Student: The target is a bacterial metallopeptidase family protein: MTLSKEAFEKLVAEGFERLPQWVREKIKNVALLVEDEPSKEVRKREGLRRNETLLGYYHGIPLSARGEHYGVGPTMPDTITLYQMPIEEAAFDNIGSYELPIFHDAVRSVVAETIWHEFAHHFGMDEGEVRRREQGRRDRVE

The starting design is an antibody Fv: VH: QVQLVQSGAEVKKPGASVKVSCKAFGYTFTDYNYHWVRQAPGQGLEWVGWINRLYGYINYAQKFQGRVTMTRDTSISTAYMELSRLRSDDTAVYYCARQSLRSVGLDIWGQGTMVTVSS VL: DIQMTQSPSSVSASVGDRVTIACRASESVRYRLNWYQQRPGKAPQLLIYAADSLESGVPSRFSGSGSGTDFTLTINSLQPEDFATYYCQQRNSTPWTFGGGTKLEIK

Computed backbone of the complex, before any changes:
């Protein structure tokens, strides 16, 4: 990892803001967490091979576990965990450089794509449709 | 059937340019980085450069800097490599290859394009 | 640039033999090392990635090991289709660089 956790968390926030407003509204109650790498438990659950990894992971607490045996209080939010080391390596793999500001921009892009991927899978959306909407907005941004 | 299909063989004179195309089939073209690798007759593999999926950033091996241009046309799922001011030692098979997202290896290769430079 | 040195440059072996091919990087490439197989007249094919992980569809007689600067490709119980040229390749920094190749010939 080449970024402090604080610097990476700032890029996460900036990457999130790149998402379309309607996406941000749909996941406004989903907590974004940062970890260095997937835990051994996550690796085992997802069947990751030795040199495989994840960029992000959507985690929800089953309603049956919360509703039957859990104490009173607000429902715990679902989370999307972003993995800093894999995301920084993916950003480097995309541009071949750690030079600023290009590397920071690559990190923001990987973050946005990772959140989008987790969102699309959780909400059962076709990734092709999601990409087409994203591509149209990018034309305007240039 | 995931594949990359390259344009046909070229015969060029020294000083000319060549532009090789590489069309993707069976997957979303814009999800991947594309590399160009050449192989002179009887020789090993030599990396020429790449164009990446993020904004089309490029990186060329130093020996090709100033003579090579890599581009892509996302509307037809095609990557291009143009090499100018050709010399006889540019005679080689030029491959395009896709960079796997998971392995970061070159998991799909085109069939290769023979470029022959002779007077 | 990171230089990749393969040895031997060629090897003769018989069907059923075990063959080991070495690859050395001029500086550490961590696990960012791939192996490719190239049959005569064909494009290269990814064989092993991340030093020791088999690409999908690659037979288990192939294995890779090593990290940092020293890497090994091993082929157990050679088959007729394994007679080809093998290349290591680092992806730790651009330019990506390949070893000079090891030609595996039938004895």
């Amino acid at each position: 990892m080449t970024l402090s956790k604080e610097a990476f968390e700032k890029l996460v926030a900036e990457g999130f803001e790149r998402l379309p407003q309607w996406v941000r509204e749909k996941i406004k109650n989903v907590a974004l967490l940062v970890e260095d790498e997937p835990s051994k438990e996550v690796r085992k659950r997802e069947g990751l091979r030795r040199n495989e990894t994840l960029l992000g992971y959507y985690h929800g607490i089953p309603l049956s576990a919360r509703g039957e045996h859990y104490g009173v209080g607000p429902t715990m939010p679902d989370t999307i965990t972003l993995y800093q080391m894999p995301i920084e390596e993916a950003a480097f793999d995309n541009i071949g450089s750690y030079e600023l500001p290009i590397f920071h921009d690559a990190v923001r892009s990987v973050v946005a794509e990772t959140i989008w991927h987790e969102f699309a899978h959780h909400f059962g959306m076709d990734e092709g449709e999601v990409r087409r909407r994203e591509q149209g907005r990018r034309d305007r941004v240039e | 059937q995931v594949q990359l299909v390259q344009s046909g063989a070229e015969v060029k004179k020294p000083g000319a340019s060549v532009k090789v195309s590489c069309k993707a089939f069976g997957y979303t073209f814009t999800d991947y980085n594309y590399h160009w690798v050449r192989q002179a007759p009887g020789q090993g593999l030599e990396w020429v450069g790449w164009i990446n999926r993020l904004y089309g950033y490029i990186n060329y091996a130093q020996k090709f800097q100033g003579r090579v241009t890599m581009t892509r046309d996302t509307s037809i799922s095609t990557a291009y490599m143009e090499l100018s001011r050709l010399r006889s030692d540019d005679t080689a098979v030029y491959y395009c290859a896709r960079q796997s997202l998971r392995s970061v290896g070159l998991d799909i290769w085109g069939q290769g394009t023979m470029v022959t430079v002779s007077s | 640039d990171i230089q990749m040195t393969q040895s031997p440059s060629s090897v003769s072996a018989s069907v059923g033999d075990r063959v080991t091919i070495a690859c050395r990087a001029s500086e550490s490439v961590r696990y960012r090392l791939n192996w490719y197989q190239q049959r005569p007249g064909k494009a290269p094919q990814l064989l092993i990635y991340a030093a020791d992980s088999l690409e999908s569809g690659v037979p288990s007689r192939f294995s890779g090991s090593g990290s940092g600067t020293d890497f090994t490709l091993t082929i157990n119980s050679l088959q007729p289709e394994d007679f080809a040229t093998y290349y290591c390749q680092q992806r730790n920094s651009t330019p990506w660089t390949f070893g000079g190749g090891t030609k595996l010939e039938i004895k």

How does it sit on the target?

Tutor: Every structure and binding verdict here comes from computation rather than experiment. Numbering runs sequentially along each chain, without an antibody scheme.

VH CDR-H2 lies against a helical surface around target Asn94 and Ile95. Salt bridges join VH Asp31 to target Arg131, VH Arg53 to target Glu113, and VH Arg102 to target Glu52. VL Arg30 and Arg32 pair with target Glu89, and VL Arg91 with target Asp93, while VL CDR-L2 meets the target loop carrying Arg49 and Asn51.

Student: Give me a call on asparagine in place of VH Arg53: keep, cut, or indifferent?

Tutor: Cut; predicted binding worsens greatly. The arginine hydrogen-bonds to target Asn94 besides pairing with Glu113. Asparagine is shorter and neutral, so it presumably cannot do both jobs, and the mutant has no reliable placement on the target.

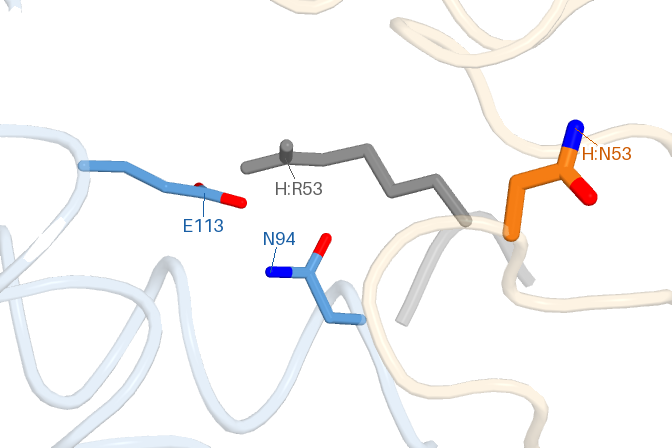
Asparagine in place of VH Arg53, overlaid on the earlier pose by target Asn94 and Glu113, with the old side chain gray, the new orange and target residues blue. Each close-up shows one of several predicted models, with close polar atoms joined by dashes; the text counts only contacts that most of the models share.

Student: Where does phenylalanine in place of VH Tyr55 stand relative to the running best?

Tutor: Ahead in predicted binding, so it becomes the running best. Removing the hydroxyl from this CDR-H2 ring costs hydrogen bonds to target Arg18 and Ser109, but the ring still rests against Asp105. Those bonds may not have repaid the cost of taking the hydroxyl out of water.

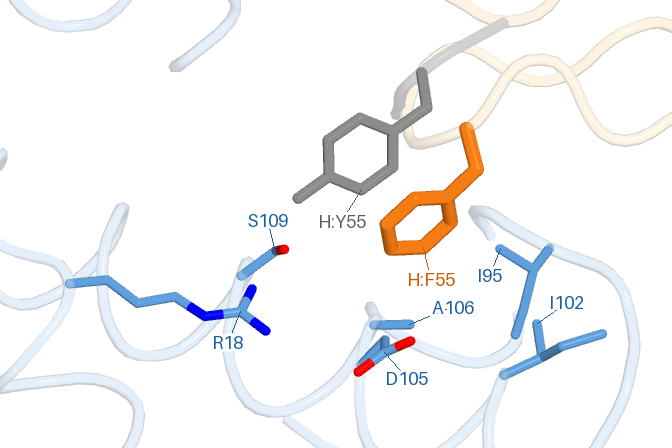
Phenylalanine in place of VH Tyr55, with target Arg18, Asp105 and Ser109.

Student: Is asparagine in place of VH Gln99 likely to make the binder stickier?

Tutor: No, it is predicted to be far less sticky. This CDR-H3 glutamine hydrogen-bonds to the backbone of target Asp93, and the mutant finds no convincing fit. Asparagine offers the same amide on a chain one carbon shorter, which suggests that reach matters.

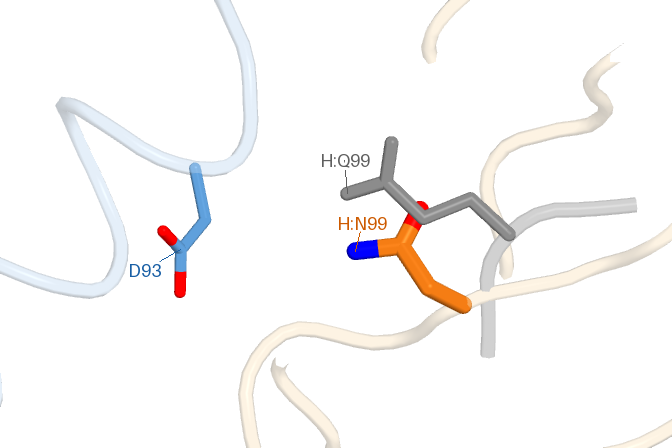
Asparagine in place of VH Gln99, with target Asp93.

Student: With asparagine in place of VL Tyr31, would the complex be more or less stable?

Tutor: About equally stable, as modelled, so tyrosine stays. This CDR-L1 position trades a hydrogen bond to target Glu89 for one to the backbone of target Arg140. Elsewhere, VL Ser53 gains contact with target Asn51, and VH Asn33 loses its bond to the target Asn94 backbone. The changes seem to cancel.

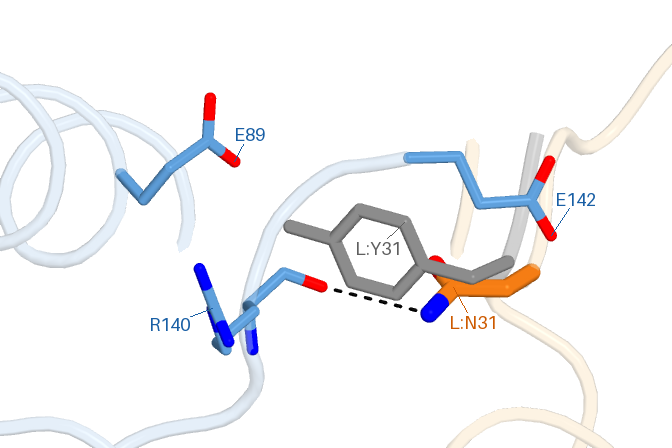
Asparagine in place of VL Tyr31, with target Glu89, Arg140 and Glu142.

Student: Does binding survive threonines in place of VL Asp52 and Ser53 intact?

Tutor: No, it is predicted to weaken, and both are dropped. In CDR-L2, Asp52 forms a salt bridge with target Arg50, and both residues hydrogen-bond to target Asn51. Afterward, VL Thr52 has no lasting contact and Thr53 only grazes Asn51. Packing gained elsewhere apparently fails to compensate, though neither mutation can be blamed alone.

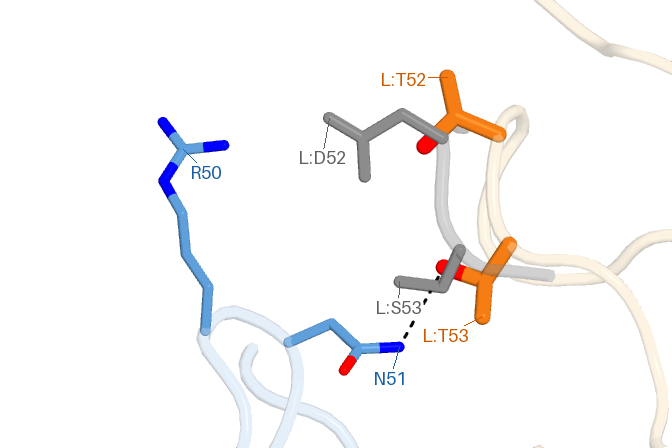
Threonines in place of VL Asp52 and Ser53, with target Arg50 and Asn51.

Student: What is your call on leucine in place of VH Val104?

Tutor: Cut; computed binding is far worse. This CDR-H3 valine sits against target Asp93, whereas the mutant cannot be placed with confidence. Leucine is also hydrophobic, but longer and differently branched, so the space may be too tight.

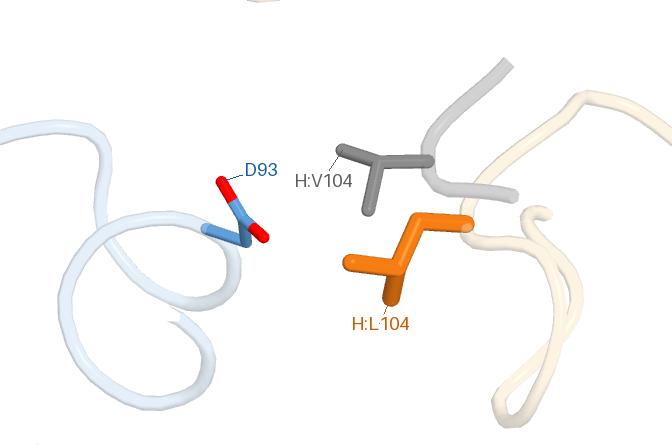
Leucine in place of VH Val104, with target Asp93.

Student: And where does histidine in place of VH Val104 stand?

Tutor: Far behind the running best in the predictions. Valine's contact with target Asp93 again gives way to an uncertain complex. With a polar ring and a larger aliphatic group both faring badly, size or shape looks like the constraint.

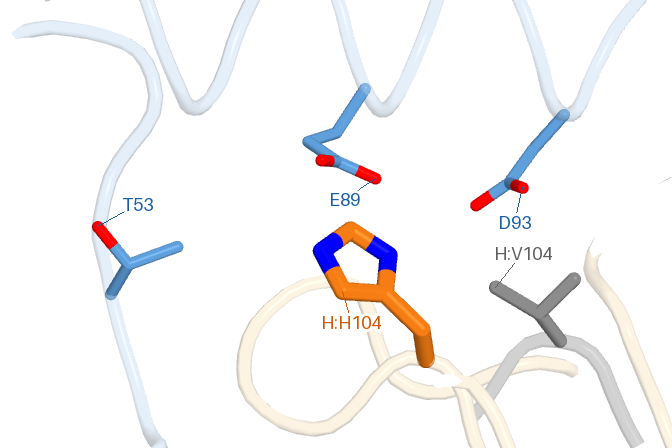
Histidine in place of VH Val104, with target Thr53, Glu89 and Asp93.

Student: Is serine in place of VH Arg53 likely to make the binder stickier?

Tutor: No, much weaker binding is expected, with no dependable bound arrangement. Serine has no charge to offer target Glu113 and is probably too short to reach target Asn94 as arginine does.

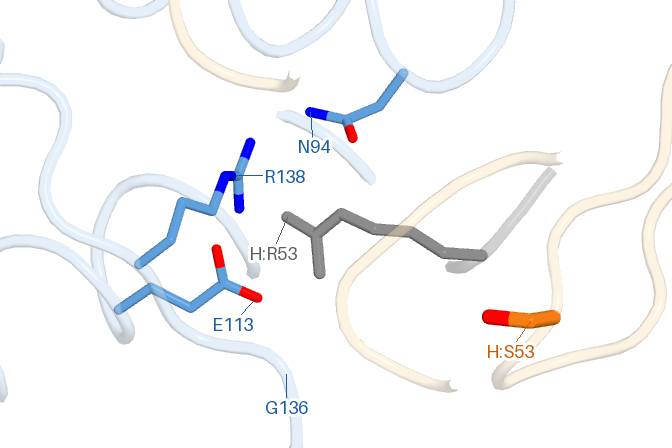
Serine in place of VH Arg53, overlaid on the earlier pose by target Asn94 and Glu113.

Student: With glutamine in place of VH Arg53 and lysine in place of VH Gln99, is the complex more or less stable?

Tutor: Far less stable by prediction, and its geometry is unresolved. The pair replaces both the partner of target Glu113 and Asn94 and the amide bonded to the target Asp93 backbone, so the effects cannot be separated. Net charge is preserved, which suggests that charge alone is not enough.

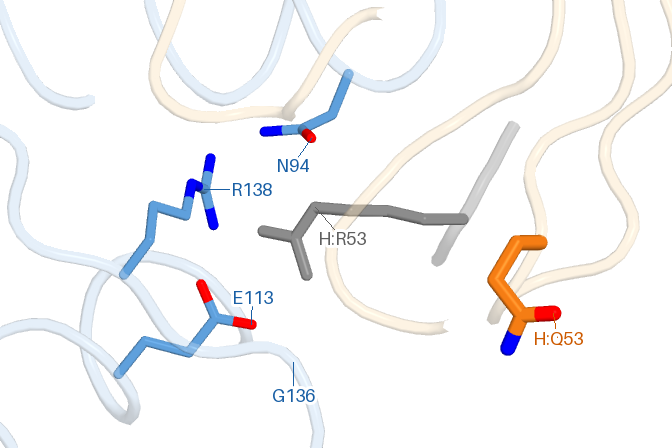
Glutamine in place of VH Arg53, overlaid on the earlier pose by target Asn94 and Glu113.

Student: Does binding survive isoleucine in place of VH Leu101?

Tutor: Yes, predicted binding is about unchanged, and leucine stays. This CDR-H3 leucine only brushes target Arg138, and isoleucine makes no consistent contact. The binder shifts, with VH Tyr57 gaining a hydrogen bond to target Asp105 and VH Asn52 losing contact with target Ile95. There was probably little to lose at this position.

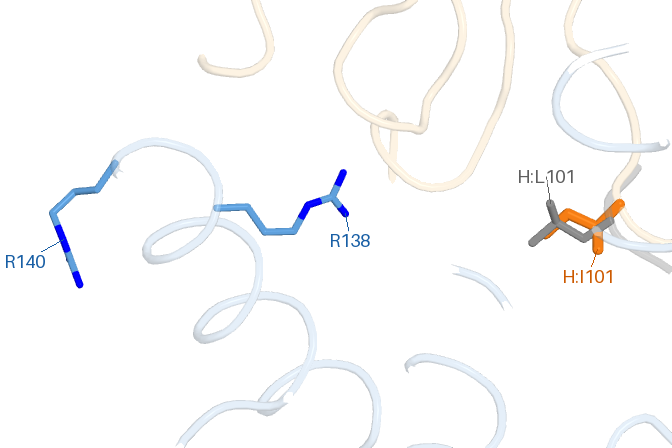
Isoleucine in place of VH Leu101, with target Arg138 and Arg140.

Student: Leucine in place of VL Thr94: keep, cut, or indifferent?

Tutor: Keep; modelled binding improves, and it joins VH Phe55 in the running best. In CDR-L3, threonine hardly reaches target Gly96, while leucine settles against it. Glycine leaves the loop's backbone exposed, which a longer nonpolar side chain can plausibly cover. VH Leu54 and Arg102 also gain packing, although VL Asp52 loses its salt bridge with target Arg50.

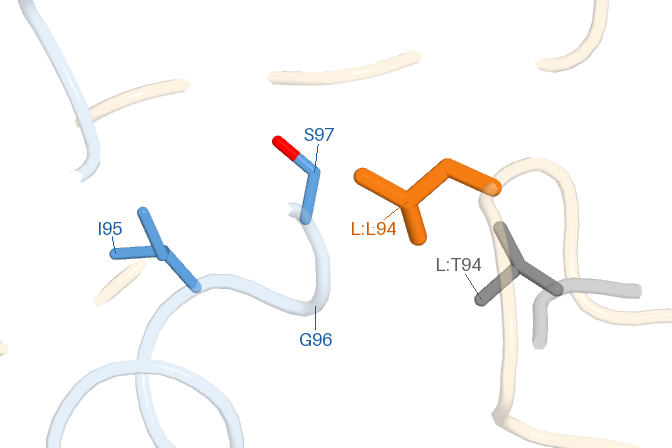
Leucine in place of VL Thr94, with target Ile95, Gly96 and Ser97.

Student: Where does histidine in place of VH Leu54 stand against that running best?

Tutor: Far behind in computed binding. This CDR-H2 leucine nestles among target Asn94, Ala106 and Ser109, and no trustworthy pose emerges with histidine. A rigid, polar ring may fit this helical surface poorly.

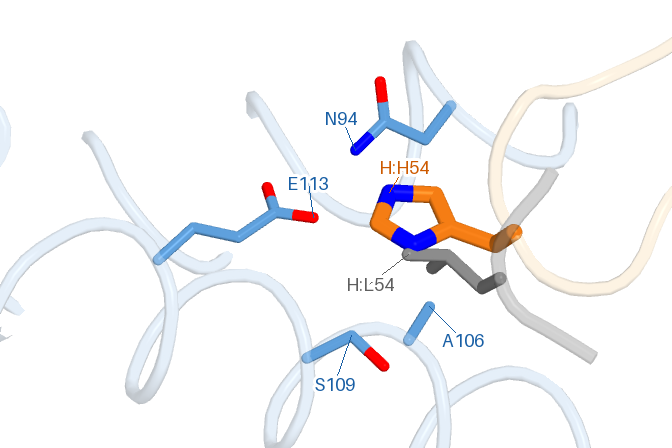
Histidine in place of VH Leu54, with target Asn94, Ala106 and Ser109.

Student: Are glutamine in place of VH Thr28 and serine in place of VH Asn52 likely to make the binder stickier?

Tutor: Yes, the mutant is predicted to be stickier, and both carry forward. In CDR-H1, threonine's hydrogen bond to target Arg131 becomes a packing contact. In CDR-H2, serine keeps asparagine's bond to the target Asn94 backbone. VH Phe55 gains contact with target Ile102, VH Tyr57 gains target Ile95, and VH Asn33 switches from the backbone of target Asn94 to its side chain. The recent packing gains of VH Leu54 and Arg102 disappear. The smaller serine might let the rings settle closer, but neither mutation is tested alone.

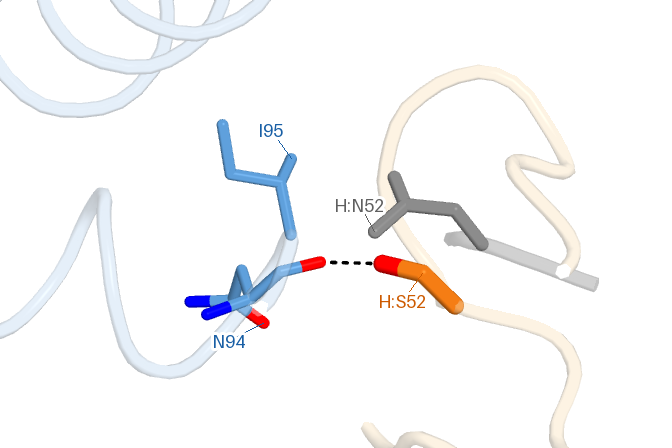
Serine in place of VH Asn52, with target Asn94 and Ile95.

Student: Would phenylalanine in place of VH Leu54, with tyrosine in place of VH Phe55, make the complex more or less stable?

Tutor: Less stable, as modelled, so neither is kept. Phe54 retains leucine's contacts and adds target Ile95, Ser109, Val110 and Glu113. Tyr55, however, keeps target Asp105 while losing Ile102 and Ala106, and VH Asn33 loses its bond to target Asn94. A wider footprint at one position need not mean a better fit. The result agrees with the earlier preference for VH Phe55, but each mutation's share is unknown.

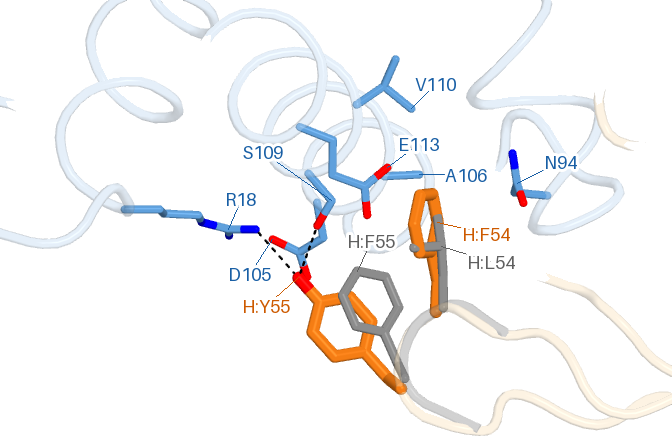
Phenylalanine in place of VH Leu54 and tyrosine in place of VH Phe55, with target Asn94, Asp105, Ala106, Ser109, Val110 and Glu113.

Student: Does binding survive tyrosine in place of VH Gln99 intact?

Tutor: No, it is predicted to weaken sharply. Tyrosine lies against target Asp93 and hydrogen-bonds to its side chain, where glutamine bonds to its backbone. Meanwhile VH Val104 loses contact with target Asp93, and VH Phe55 with target Ala106. The bulky ring may make its own contacts at the expense of others.

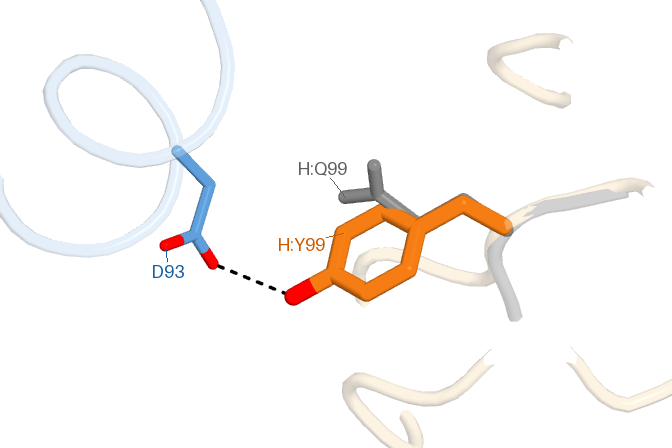
Tyrosine in place of VH Gln99 by target Asp93, with the old binder overlaid on the new pose.

Student: Give me a call on lysine in place of VH Arg102 together with leucine in place of VL Tyr49.

Tutor: Cut; predicted binding is much worse. The CDR-H3 arginine pairs with target Glu52, despite lying near the positive target Arg49. The framework tyrosine touches and hydrogen-bonds to target Asp139. Neither replacement holds a contact, and new packing by VH Leu101 does not rescue the mutant. Lysine's shorter reach, the missing tyrosine ring and hydroxyl, or both could be responsible.

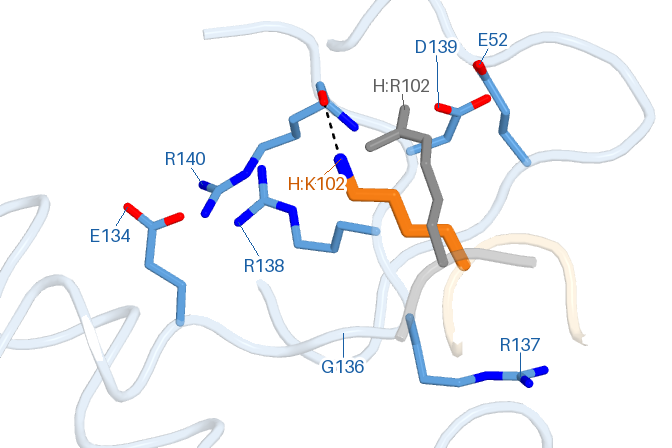
Lysine in place of VH Arg102, with target Glu52, Arg138 and Asp139.

Student: Which design comes out best overall?

Tutor: The one carrying VH Gln28, Ser52 and Phe55 with VL Leu94. Its predicted binding is far better than the start's, and its interface is modelled with confidence.

Its sequence is: VH: QVQLVQSGAEVKKPGASVKVSCKAFGYQFTDYNYHWVRQAPGQGLEWVGWISRLFGYINYAQKFQGRVTMTRDTSISTAYMELSRLRSDDTAVYYCARQSLRSVGLDIWGQGTMVTVSS VL: DIQMTQSPSSVSASVGDRVTIACRASESVRYRLNWYQQRPGKAPQLLIYAADSLESGVPSRFSGSGSGTDFTLTINSLQPEDFATYYCQQRNSLPWTFGGGTKLEIK

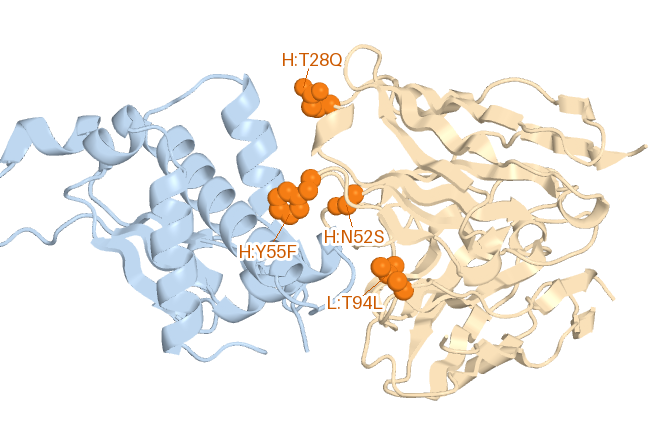
The final complex, with the target pale blue, the binder pale orange and side chains that differ from the start as orange spheres.

Student: So what does this target want from a binder?

Tutor: The predictions favor a close fit around target Asp93, Asn94 and Ile95. That means a long, positive arginine at VH 53 for target Glu113, a glutamine at VH 99 that reaches the target Asp93 backbone, and a compact valine at VH 104. They favor nonpolar packing nearby: leucine at VH 54 and phenylalanine at VH 55 on the helical surface, and leucine at VL 94 over target Gly96. VH Gln28 and Ser52 are favored as a pair.

Around that core, the best model keeps VL arginines facing target Glu89 and Asp93, though no mutant probes them. VH Arg102 with VL Tyr49, and VL Asp52 with Ser53, appear worth retaining, judged only as pairs. VL 31 and VH 101 each tolerate the one substitution tried.

The predictions argue against shorter, neutral residues at VH 53, a shorter or bulkier side chain at VH 99, larger ones at VH 104, and histidine at VH 54. Even a conservative swap can be costly where reach and shape appear to matter.